# Fitting an antibody Fv to a charged, partly exposed backbone surface

This site posed a mixed chemical problem: acidic and basic side chains lay beside small residues that left the backbone exposed, so a binder had to reconcile charge, hydrogen bonding and close packing. The target was UPF0235 protein C4571_02780 from a Candidatus Parcubacteria bacterium, possibly a single domain of it.

Target: MKIFVKVKPRSKKDGVLKIDTAHFEVRTTSPSREGRANASVIEALARRLGVPKSKIEIIAGSKSRQKVFEILE

Starting Fv: VH: EVKLEESGGGLVQPGRSMKLSCVASGFTFSKHAMNWVRQSPEKGLEWIAQIEYPLLNGETYYSDSVKGRFTISRDDSKSSVYLQMKNLRSEDMGIYYCTWSNSYDENWGQGTSVTVSS VL: DVVMTQTPLSLPVSLGDQASISCRSSQSVQYTPSLQALHWYLQKPGQSPKLLIHRATRRASGVPDRFSGSGSGTDFTLKISRVEAEDLGVYFCSQDFESPDTFGGGTKLELK

Computed backbone of the complex, before any changes:
Amino acid sequence: MKIFVKVKPRSKKDGVLKIDTAHFEVRTTSPSREGRANASVIEALARRLGVPKSKIEIIAGSKSRQKVFEILE
Amino acid sequence: EVKLEESGGGLVQPGRSMKLSCVASGFTFSKHAMNWVRQSPEKGLEWIAQIEYPLLNGETYYSDSVKGRFTISRDDSKSSVYLQMKNLRSEDMGIYYCTWSNSYDENWGQGTSVTVSS
Amino acid sequence: DVVMTQTPLSLPVSLGDQASISCRSSQSVQYTPSLQALHWYLQKPGQSPKLLIHRATRRASGVPDRFSGSGSGTDFTLKISRVEAEDLGVYFCSQDFESPDTFGGGTKLELK
Repeated sequence: MKIFVKVKPRSKKDGVLKIDTAHFEVRTTSPSREGRANASVIEALARRLGVPKSKIEIIAGSKSRQKVFEILE
Repeated sequence: EVKLEESGGGLVQPGRSMKLSCVASGFTFSKHAMNWVRQSPEKGLEWIAQIEYPLLNGETYYSDSVKGRFTISRDDSKSSVYLQMKNLRSEDMGIYYCTWSNSYDENWGQGTSVTVSS
Repeated sequence: DVVMTQTPLSLPVSLGDQASISCRSSQSVQYTPSLQALHWYLQKPGQSPKLLIHRATRRASGVPDRFSGSGSGTDFTLKISRVEAEDLGVYFCSQDFESPDTFGGGTKLELK
């Protein structure tokens, strides 16, 4: 299942907002451009969705604030 | 079958400009980022630029070595990606590849050669 | 920039040998234990690089199962269980975890 994530960096606090079944907004206190930021987004999505990190893979937008992830079954 | 064909390379004098093209087929071009990578004997393989597809606002990214001098662009109606190179230097010499990838695979064109001769 | 260091620079083999190539990154390229932003390519003479292994362990389409990748974090290995003539060429590793994407310097697999 593909999900579309818009990352909002430099937020007052970290958080995940579900917009609909396939669209999420991830708020971070850090920049979103680097691999470390992408790893943090995976962590946040795993917690919010209640799935293991191993089920979440970035497939597009690794350098972008707008990202696409695959949720493995 | 995915095909990527680069063109527009050749001999150019330092300080001049050159535009490279890459025509793609065999996948939905408008749903994928495109990259340019160059290869030289001195520096090996170097990533140069990326352009995202329209869903990701067509955002562009550049290596520091070319930022301000090179411009990546795309024309989705022609399934084409371009690299406009300005103020060319001898260190820009090499074979330029366009590349495409998904979760399972990655394709490189055959490359177009850029020679910067003083 | 993340520096990718390959060893050896040259690997002389006989056909049928097992071959092992190392790639080390100057920092972690791990998103998760199962998701490594590390890739392997083979460039045969006169050709462009072709993807062999994606995300450290995943064989690309059409790649024989004698190729395997392993490792995590900063240390990665490509193995060829039985070298064939078509496997000769230069092997590269790369990372796309941290901008800019970077490549190793290459390992030439060649006949003794």

Every structure and binding outcome here was computed, not measured. Numbering runs sequentially along each chain, and residues marked heavy or light belong to the antibody. Each mutant was compared with the template, the best design up to that point.

## Heavy Gly58Tyr and Ser101Gly

Tyrosine in place of heavy Gly58 (CDR-H2), with glycine in place of heavy Ser101 (CDR-H3), gave a better predicted binder. Neither position touched the target steadily, before or after. However, heavy Tyr53 now packed on target Ala60, and light Glu98 on target Gly35, suggesting an indirect effect. This mutant became the template.

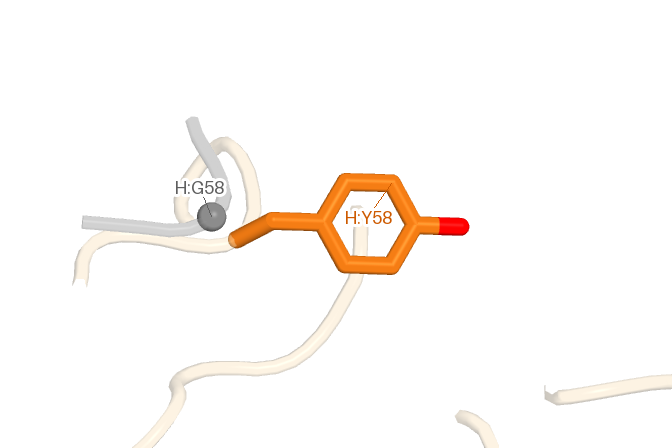
Heavy Gly58Tyr, with no target residue near enough to draw; close-ups show old side chains in gray, new ones in orange and target residues in blue. These views use one predicted model apiece and draw its polar contacts as dashes; the text goes by what most predictions agree on, which may be fewer bonds.

## Light Gln36Asn and Glu98Asp

With asparagine in place of light Gln36 (CDR-L1) and aspartate in place of light Glu98 (CDR-L3), predicted binding was reduced. Position 36 made no steady contact either way. The shorter acid traded packing on target Glu34 and Gly35 for a hydrogen bond to the Gly35 backbone, but remained near Glu34's like charge. The template stayed.

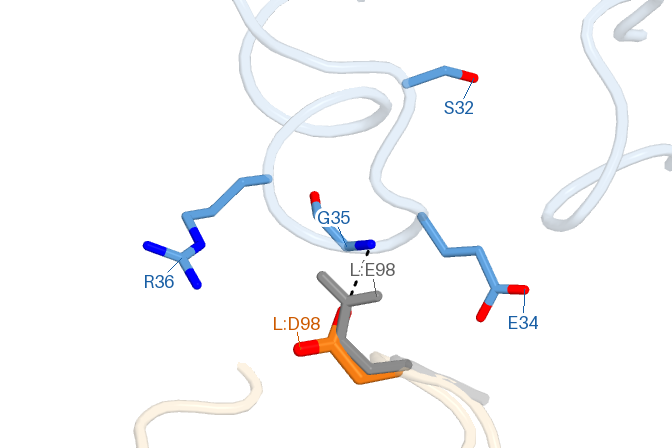
Light Glu98Asp beside target Glu34, Gly35 and Arg36.

## Light Leu35His and Phe97Thr

Histidine in place of light Leu35 (CDR-L1), plus threonine in place of light Phe97 (CDR-L3), sharply lowered modelled engagement. Leucine had packed on target Glu57. Phenylalanine had lain against target Gly35 and Arg36, forming a backbone-to-backbone hydrogen bond with Gly35. No reliable pose emerged, perhaps because both replacements offered less nonpolar surface.

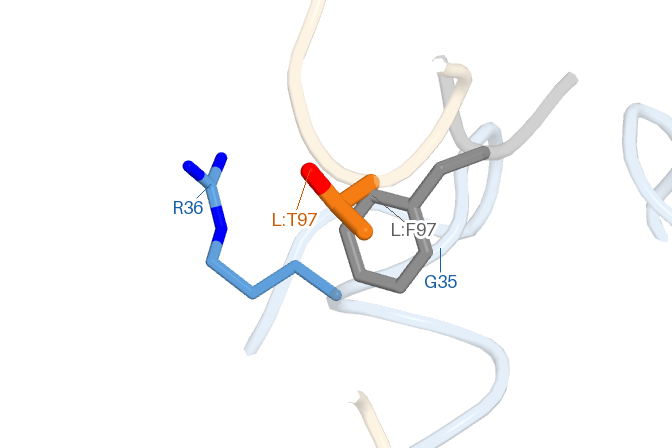
Light Phe97Thr beside target Gly35 and Arg36.

## Heavy Ser103Thr and light Leu35Pro

The mutant with threonine in place of heavy Ser103 (CDR-H3) and proline in place of light Leu35 was predicted to bind far less tightly. It could not be placed with confidence. The serine had only grazed target Ile59, while proline may have sacrificed leucine's reach to target Glu57 and constrained the loop.

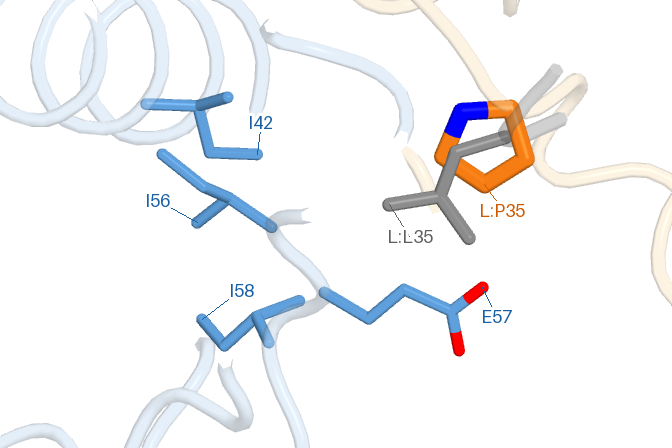
Light Leu35Pro, overlaid on the earlier pose, near target Ile42, Glu57 and Ile58.

## Heavy Leu56Met and light Ser34Ile

Given methionine in place of heavy Leu56 (CDR-H2) and isoleucine in place of light Ser34 (CDR-L1), the complex was expected to form much less readily. Its geometry was uncertain. Leucine had rested on target Ala60 and Gln66, and serine had brushed target Ser54. Methionine's flexibility or isoleucine's bulk could have been responsible.

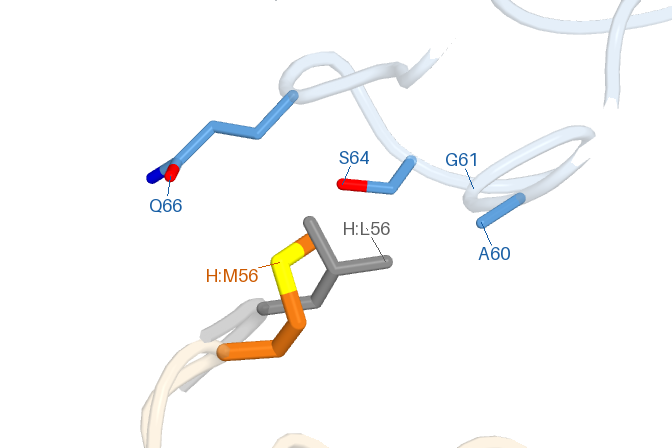
Heavy Leu56Met, overlaid on the earlier pose, near target Ala60 and Gln66.

## Light Leu35Tyr and Ser99Asn

Predicted binding with tyrosine in place of light Leu35 and asparagine in place of light Ser99 (CDR-L3) worsened greatly. No dependable pose remained. Serine had hydrogen-bonded to target Glu34 and Lys63, an arrangement a longer amide might not reproduce, and tyrosine may have fitted poorly against target Glu57.

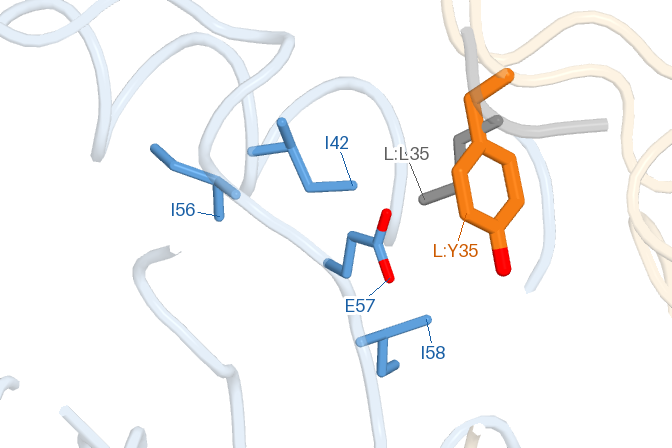
Light Leu35Tyr, overlaid on the earlier pose, near target Ile42, Glu57 and Ile58.

## Heavy Leu55Phe and light Asp101Arg

Phenylalanine in place of heavy Leu55 (CDR-H2), with arginine in place of light Asp101 (CDR-L3), left predicted binding about the same. The ring kept leucine's contact with target Phe4 and reached target Val68. The charge reversal removed a salt bridge to target Lys63, which also lost packing from heavy Trp47 but gained a hydrogen bond from heavy Gln50. Light Glu98 slipped off target Gly35. Gains and losses may have cancelled, and the template stayed.

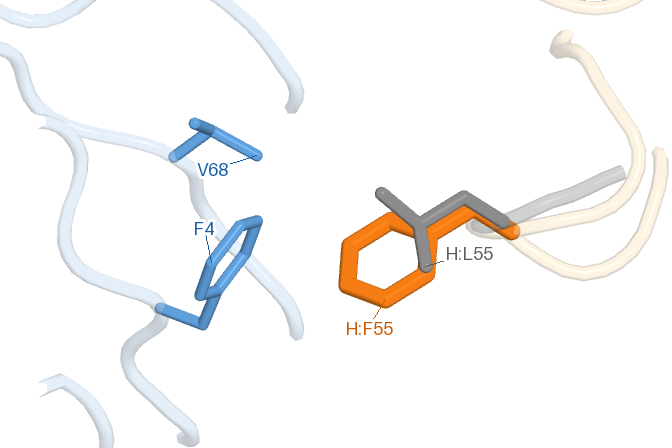
Heavy Leu55Phe beside target Phe4 and Val68.

## Heavy Tyr53Ile and light Phe97Arg

With isoleucine in place of heavy Tyr53 (CDR-H2) and arginine in place of light Phe97, modelled binding fell steeply. The pose was unresolved. The outgoing rings had covered target Ala60 and target Gly35 and Arg36, respectively, and the new arginine may have been repelled by Arg36.

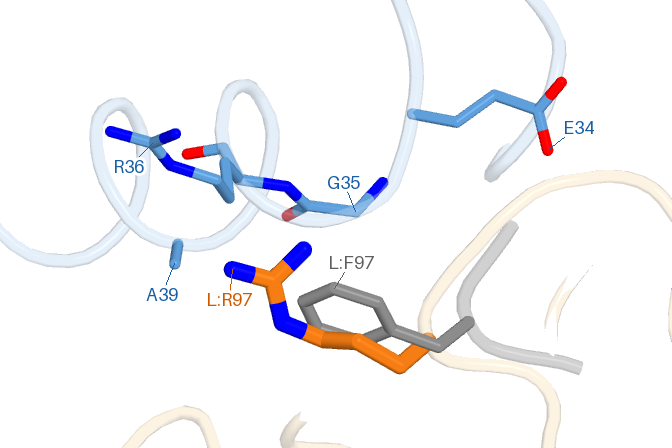
Light Phe97Arg, overlaid on the earlier pose, near target Gly35 and Arg36.

## Light Ser34Arg and Phe97Trp

Arginine in place of light Ser34, plus tryptophan in place of light Phe97, left predicted engagement far below the template's. No convincing complex emerged. Tryptophan preserved aromatic character but may have been too large against target Gly35, while arginine put a long cation where serine had skimmed target Ser54.

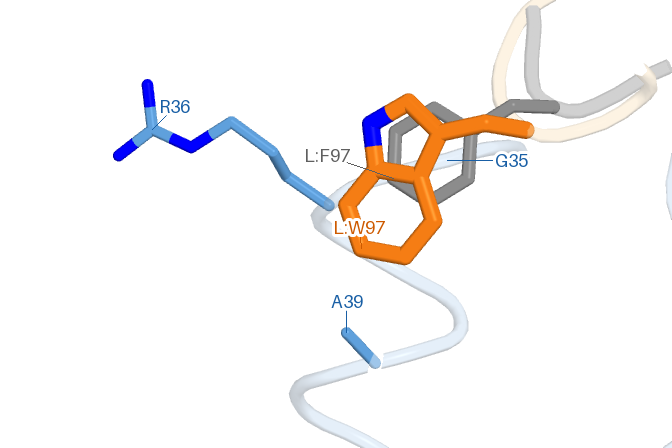
Light Phe97Trp, overlaid on the earlier pose, near target Gly35, Arg36 and Ala39.

## Light Arg58His and Ser99Asn

The mutant with histidine in place of light Arg58 (CDR-L2) and asparagine in place of light Ser99 was predicted to bind much more weakly. It lacked a trustworthy pose. Histidine, shorter and mostly neutral, was unlikely to preserve arginine's salt bridge to target Glu57, and serine's hydrogen bonds were again at risk.

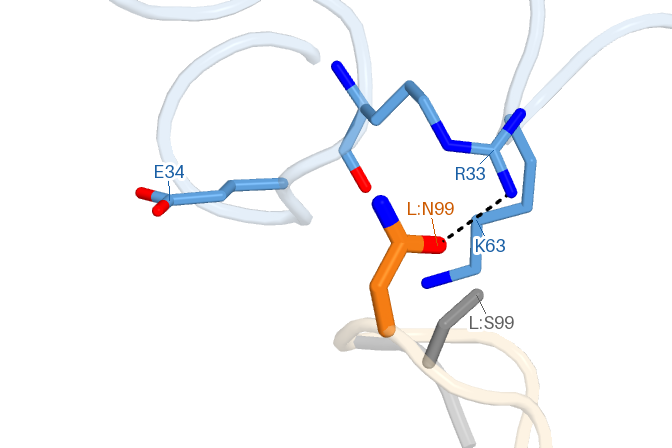
Light Ser99Asn near target Arg33, Glu34 and Lys63.

## Heavy Tyr53Arg and light Glu98Asp

Given arginine in place of heavy Tyr53 and aspartate in place of light Glu98, the complex was expected to form more readily. Arginine only brushed target Ala60, where tyrosine had packed. Aspartate again bonded to the target Gly35 backbone near Glu34, and now formed a salt bridge with target Arg33, although light Ser99 lost one hydrogen bond to Glu34. The same aspartate had fared worse with light Asn36, so its partner change evidently mattered. This mutant became the template.

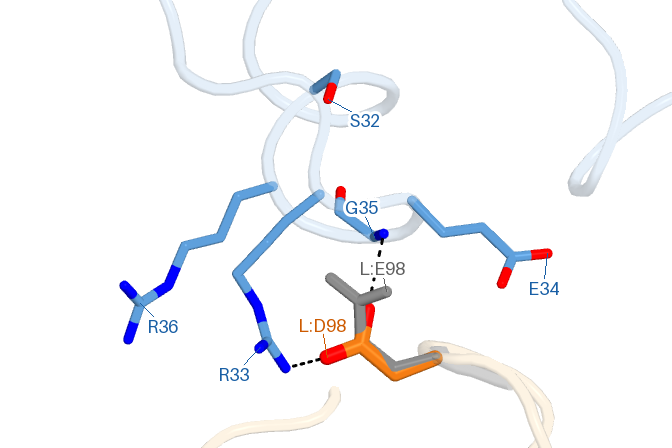
Light Glu98Asp beside target Arg33, Glu34 and Gly35.

## Light Leu35Lys and Asp101Pro

Predicted binding with lysine in place of light Leu35 and proline in place of light Asp101 worsened greatly. Lysine might have paired with target Glu57, but no credible pose appeared. Proline removed the acid facing target Lys63 and may have distorted CDR-L3.

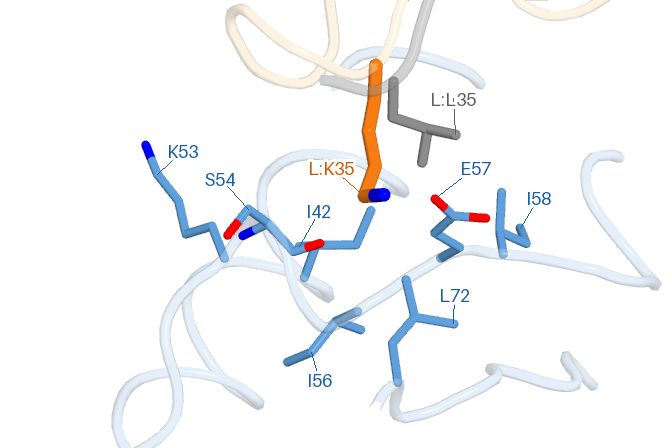
Light Leu35Lys, overlaid on the earlier pose, near target Lys53, Glu57 and Ile58.

## Light Arg55Leu and Asp101Leu

Leucine in place of both light Arg55 (CDR-L2) and light Asp101 gave a much worse predicted binder. Its placement was uncertain. Arginine had formed a salt bridge with target Glu57 and a hydrogen bond to the target Ile58 backbone, while aspartate had paired with target Lys63. Leucine side chains could supply none of these.

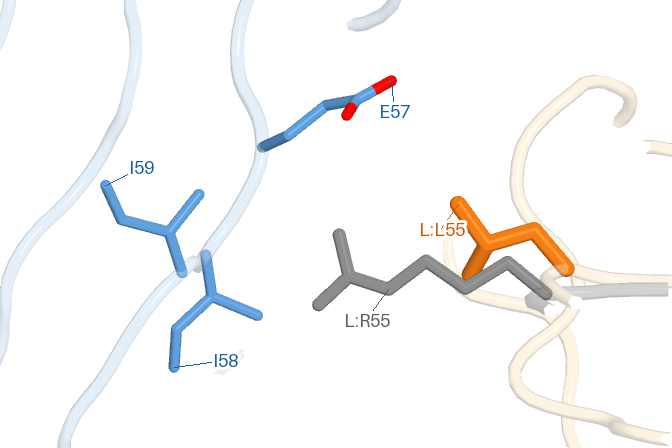
Light Arg55Leu, overlaid on the earlier pose, near target Glu57, Ile58 and Ile59.

## Light Arg58Tyr and Asp101Tyr

With tyrosine in place of both light Arg58 and light Asp101, computed binding was greatly reduced. Light Tyr58 lost hold of target Glu57. Light Tyr101 packed on target Lys63 and hydrogen-bonded to target Ser62, which apparently could not make up for the lost salt bridges.

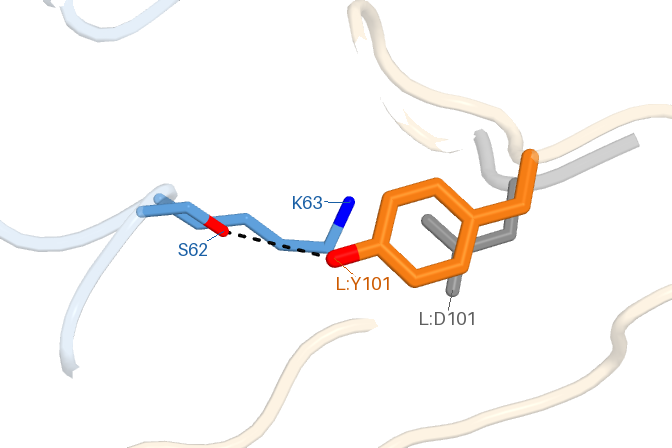
Light Asp101Tyr beside target Ser62 and Lys63.

## Light Arg55Leu and Phe97Leu

Leucine in place of both light Arg55 and light Phe97 sharply lowered modelled engagement. No reliable pose was found. The mutant lacked both a charge partner for target Glu57 and the flat ring over target Gly35, and either loss could have mattered.

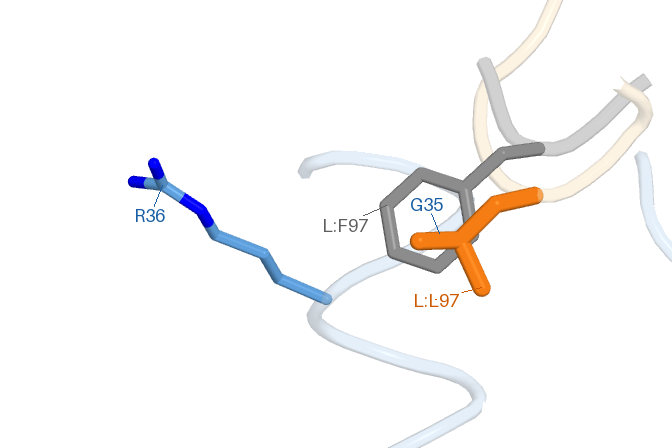
Light Phe97Leu, overlaid on the earlier pose, near target Gly35 and Arg36.

## Heavy His32Asn and light Thr32Ser

The mutant with asparagine in place of heavy His32 (CDR-H1) and serine in place of light Thr32 (CDR-L1) was predicted to bind far less tightly. The heavy position made no steady contact either way, and serine still packed on target Lys53. Light Ser34 even gained packing and a backbone hydrogen bond at target Ser54, and light Asp98 moved clear of target Glu34. These contacts did not explain the drop.

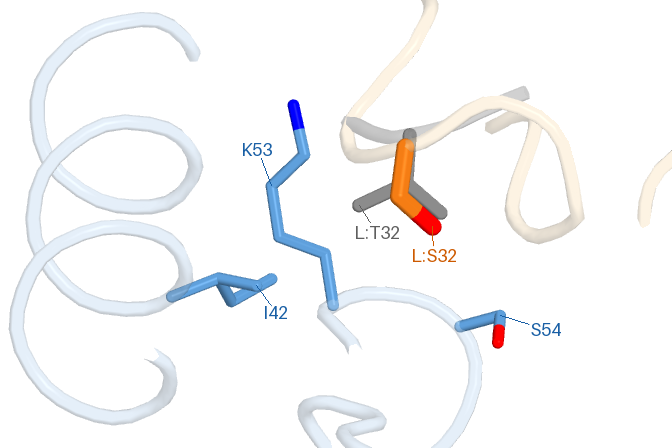
Light Thr32Ser near target Ile42, Lys53 and Ser54.

## Heavy Arg53Tyr and light Thr32Ser

Given tyrosine in place of heavy Arg53 and serine in place of light Thr32, the complex was expected to form much less readily. The pose was unresolved. Tyrosine had been tolerated against target Ala60 earlier, so suspicion fell on the serine shared with the previous mutant. Threonine's methyl group may have steadied the loop near target Lys53.

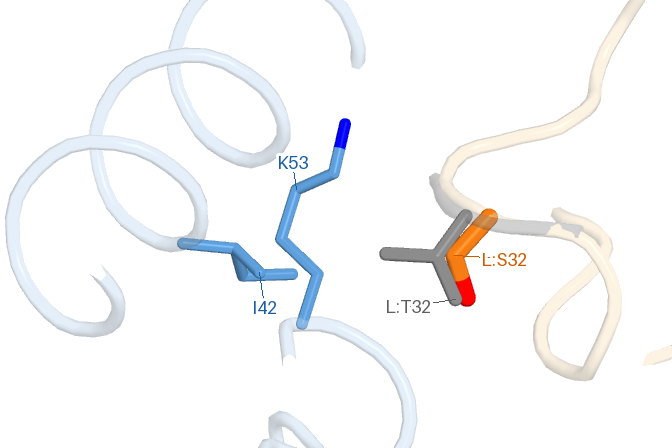
Light Thr32Ser near target Ile42 and Lys53.

## Heavy Tyr104Arg and light Asp96Thr

Predicted binding with arginine in place of heavy Tyr104 (CDR-H3) and threonine in place of light Asp96 (CDR-L3) improved. The heavy position had no steady contact before or after, and the light one went from grazing target Ser62 to grazing target Glu34. Removing an acid near Glu34 may have helped, but the contacts offered no clear explanation. Both changes were kept.

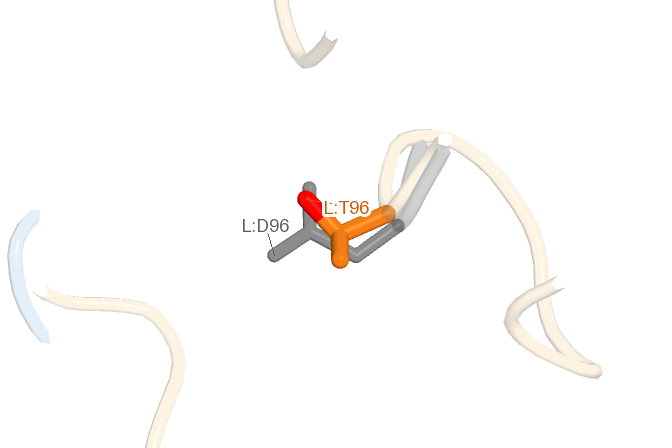
Light Asp96Thr, with no target residue near enough to draw.

## What the predictions favor

That last mutant was the best overall, with a confidently modelled interface and far better predicted binding than the start. It carried heavy Arg53, Tyr58, Gly101 and Arg104, plus light Thr96 and Asp98.

Final Fv: VH: EVKLEESGGGLVQPGRSMKLSCVASGFTFSKHAMNWVRQSPEKGLEWIAQIERPLLNYETYYSDSVKGRFTISRDDSKSSVYLQMKNLRSEDMGIYYCTWGNSRDENWGQGTSVTVSS VL: DVVMTQTPLSLPVSLGDQASISCRSSQSVQYTPSLQALHWYLQKPGQSPKLLIHRATRRASGVPDRFSGSGSGTDFTLKISRVEAEDLGVYFCSQTFDSPDTFGGGTKLELK

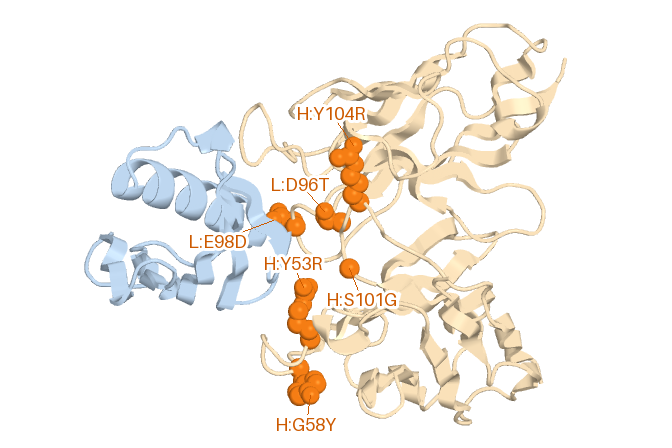
The final complex, with the target pale blue, the binder pale orange and side chains differing from the start as orange spheres.

Since changes came in pairs, individual preferences remain inferences. The predictions favored arginines at light 55 and 58 for target Glu57, with light Leu35 packed alongside. Around the target's Gly35 helix they favored phenylalanine at light 97 and small hydrogen-bonding residues, Asp98 and Ser99. Light Tyr31, never varied, covered target Gly35, Asn38, Ala39, Ile42 and Ile58, while light Thr32 met target Lys53.

Target Lys63 sat among heavy Trp47, Gln50 and Tyr61 and light Ser99 and Asp101, although that acid was dispensable in one pairing. Heavy Glu59 hydrogen-bonded to target Ser64, and nonpolar side chains at heavy 55 and 56 covered target Phe4 and Ala60.

The predictions argued against removing either light-chain arginine facing Glu57, replacing light Leu35 or Phe97, enlarging light Ser34 or Ser99, or trimming light Thr32. The favored changes lay at the edge of the interface or outside it, leaving its core intact.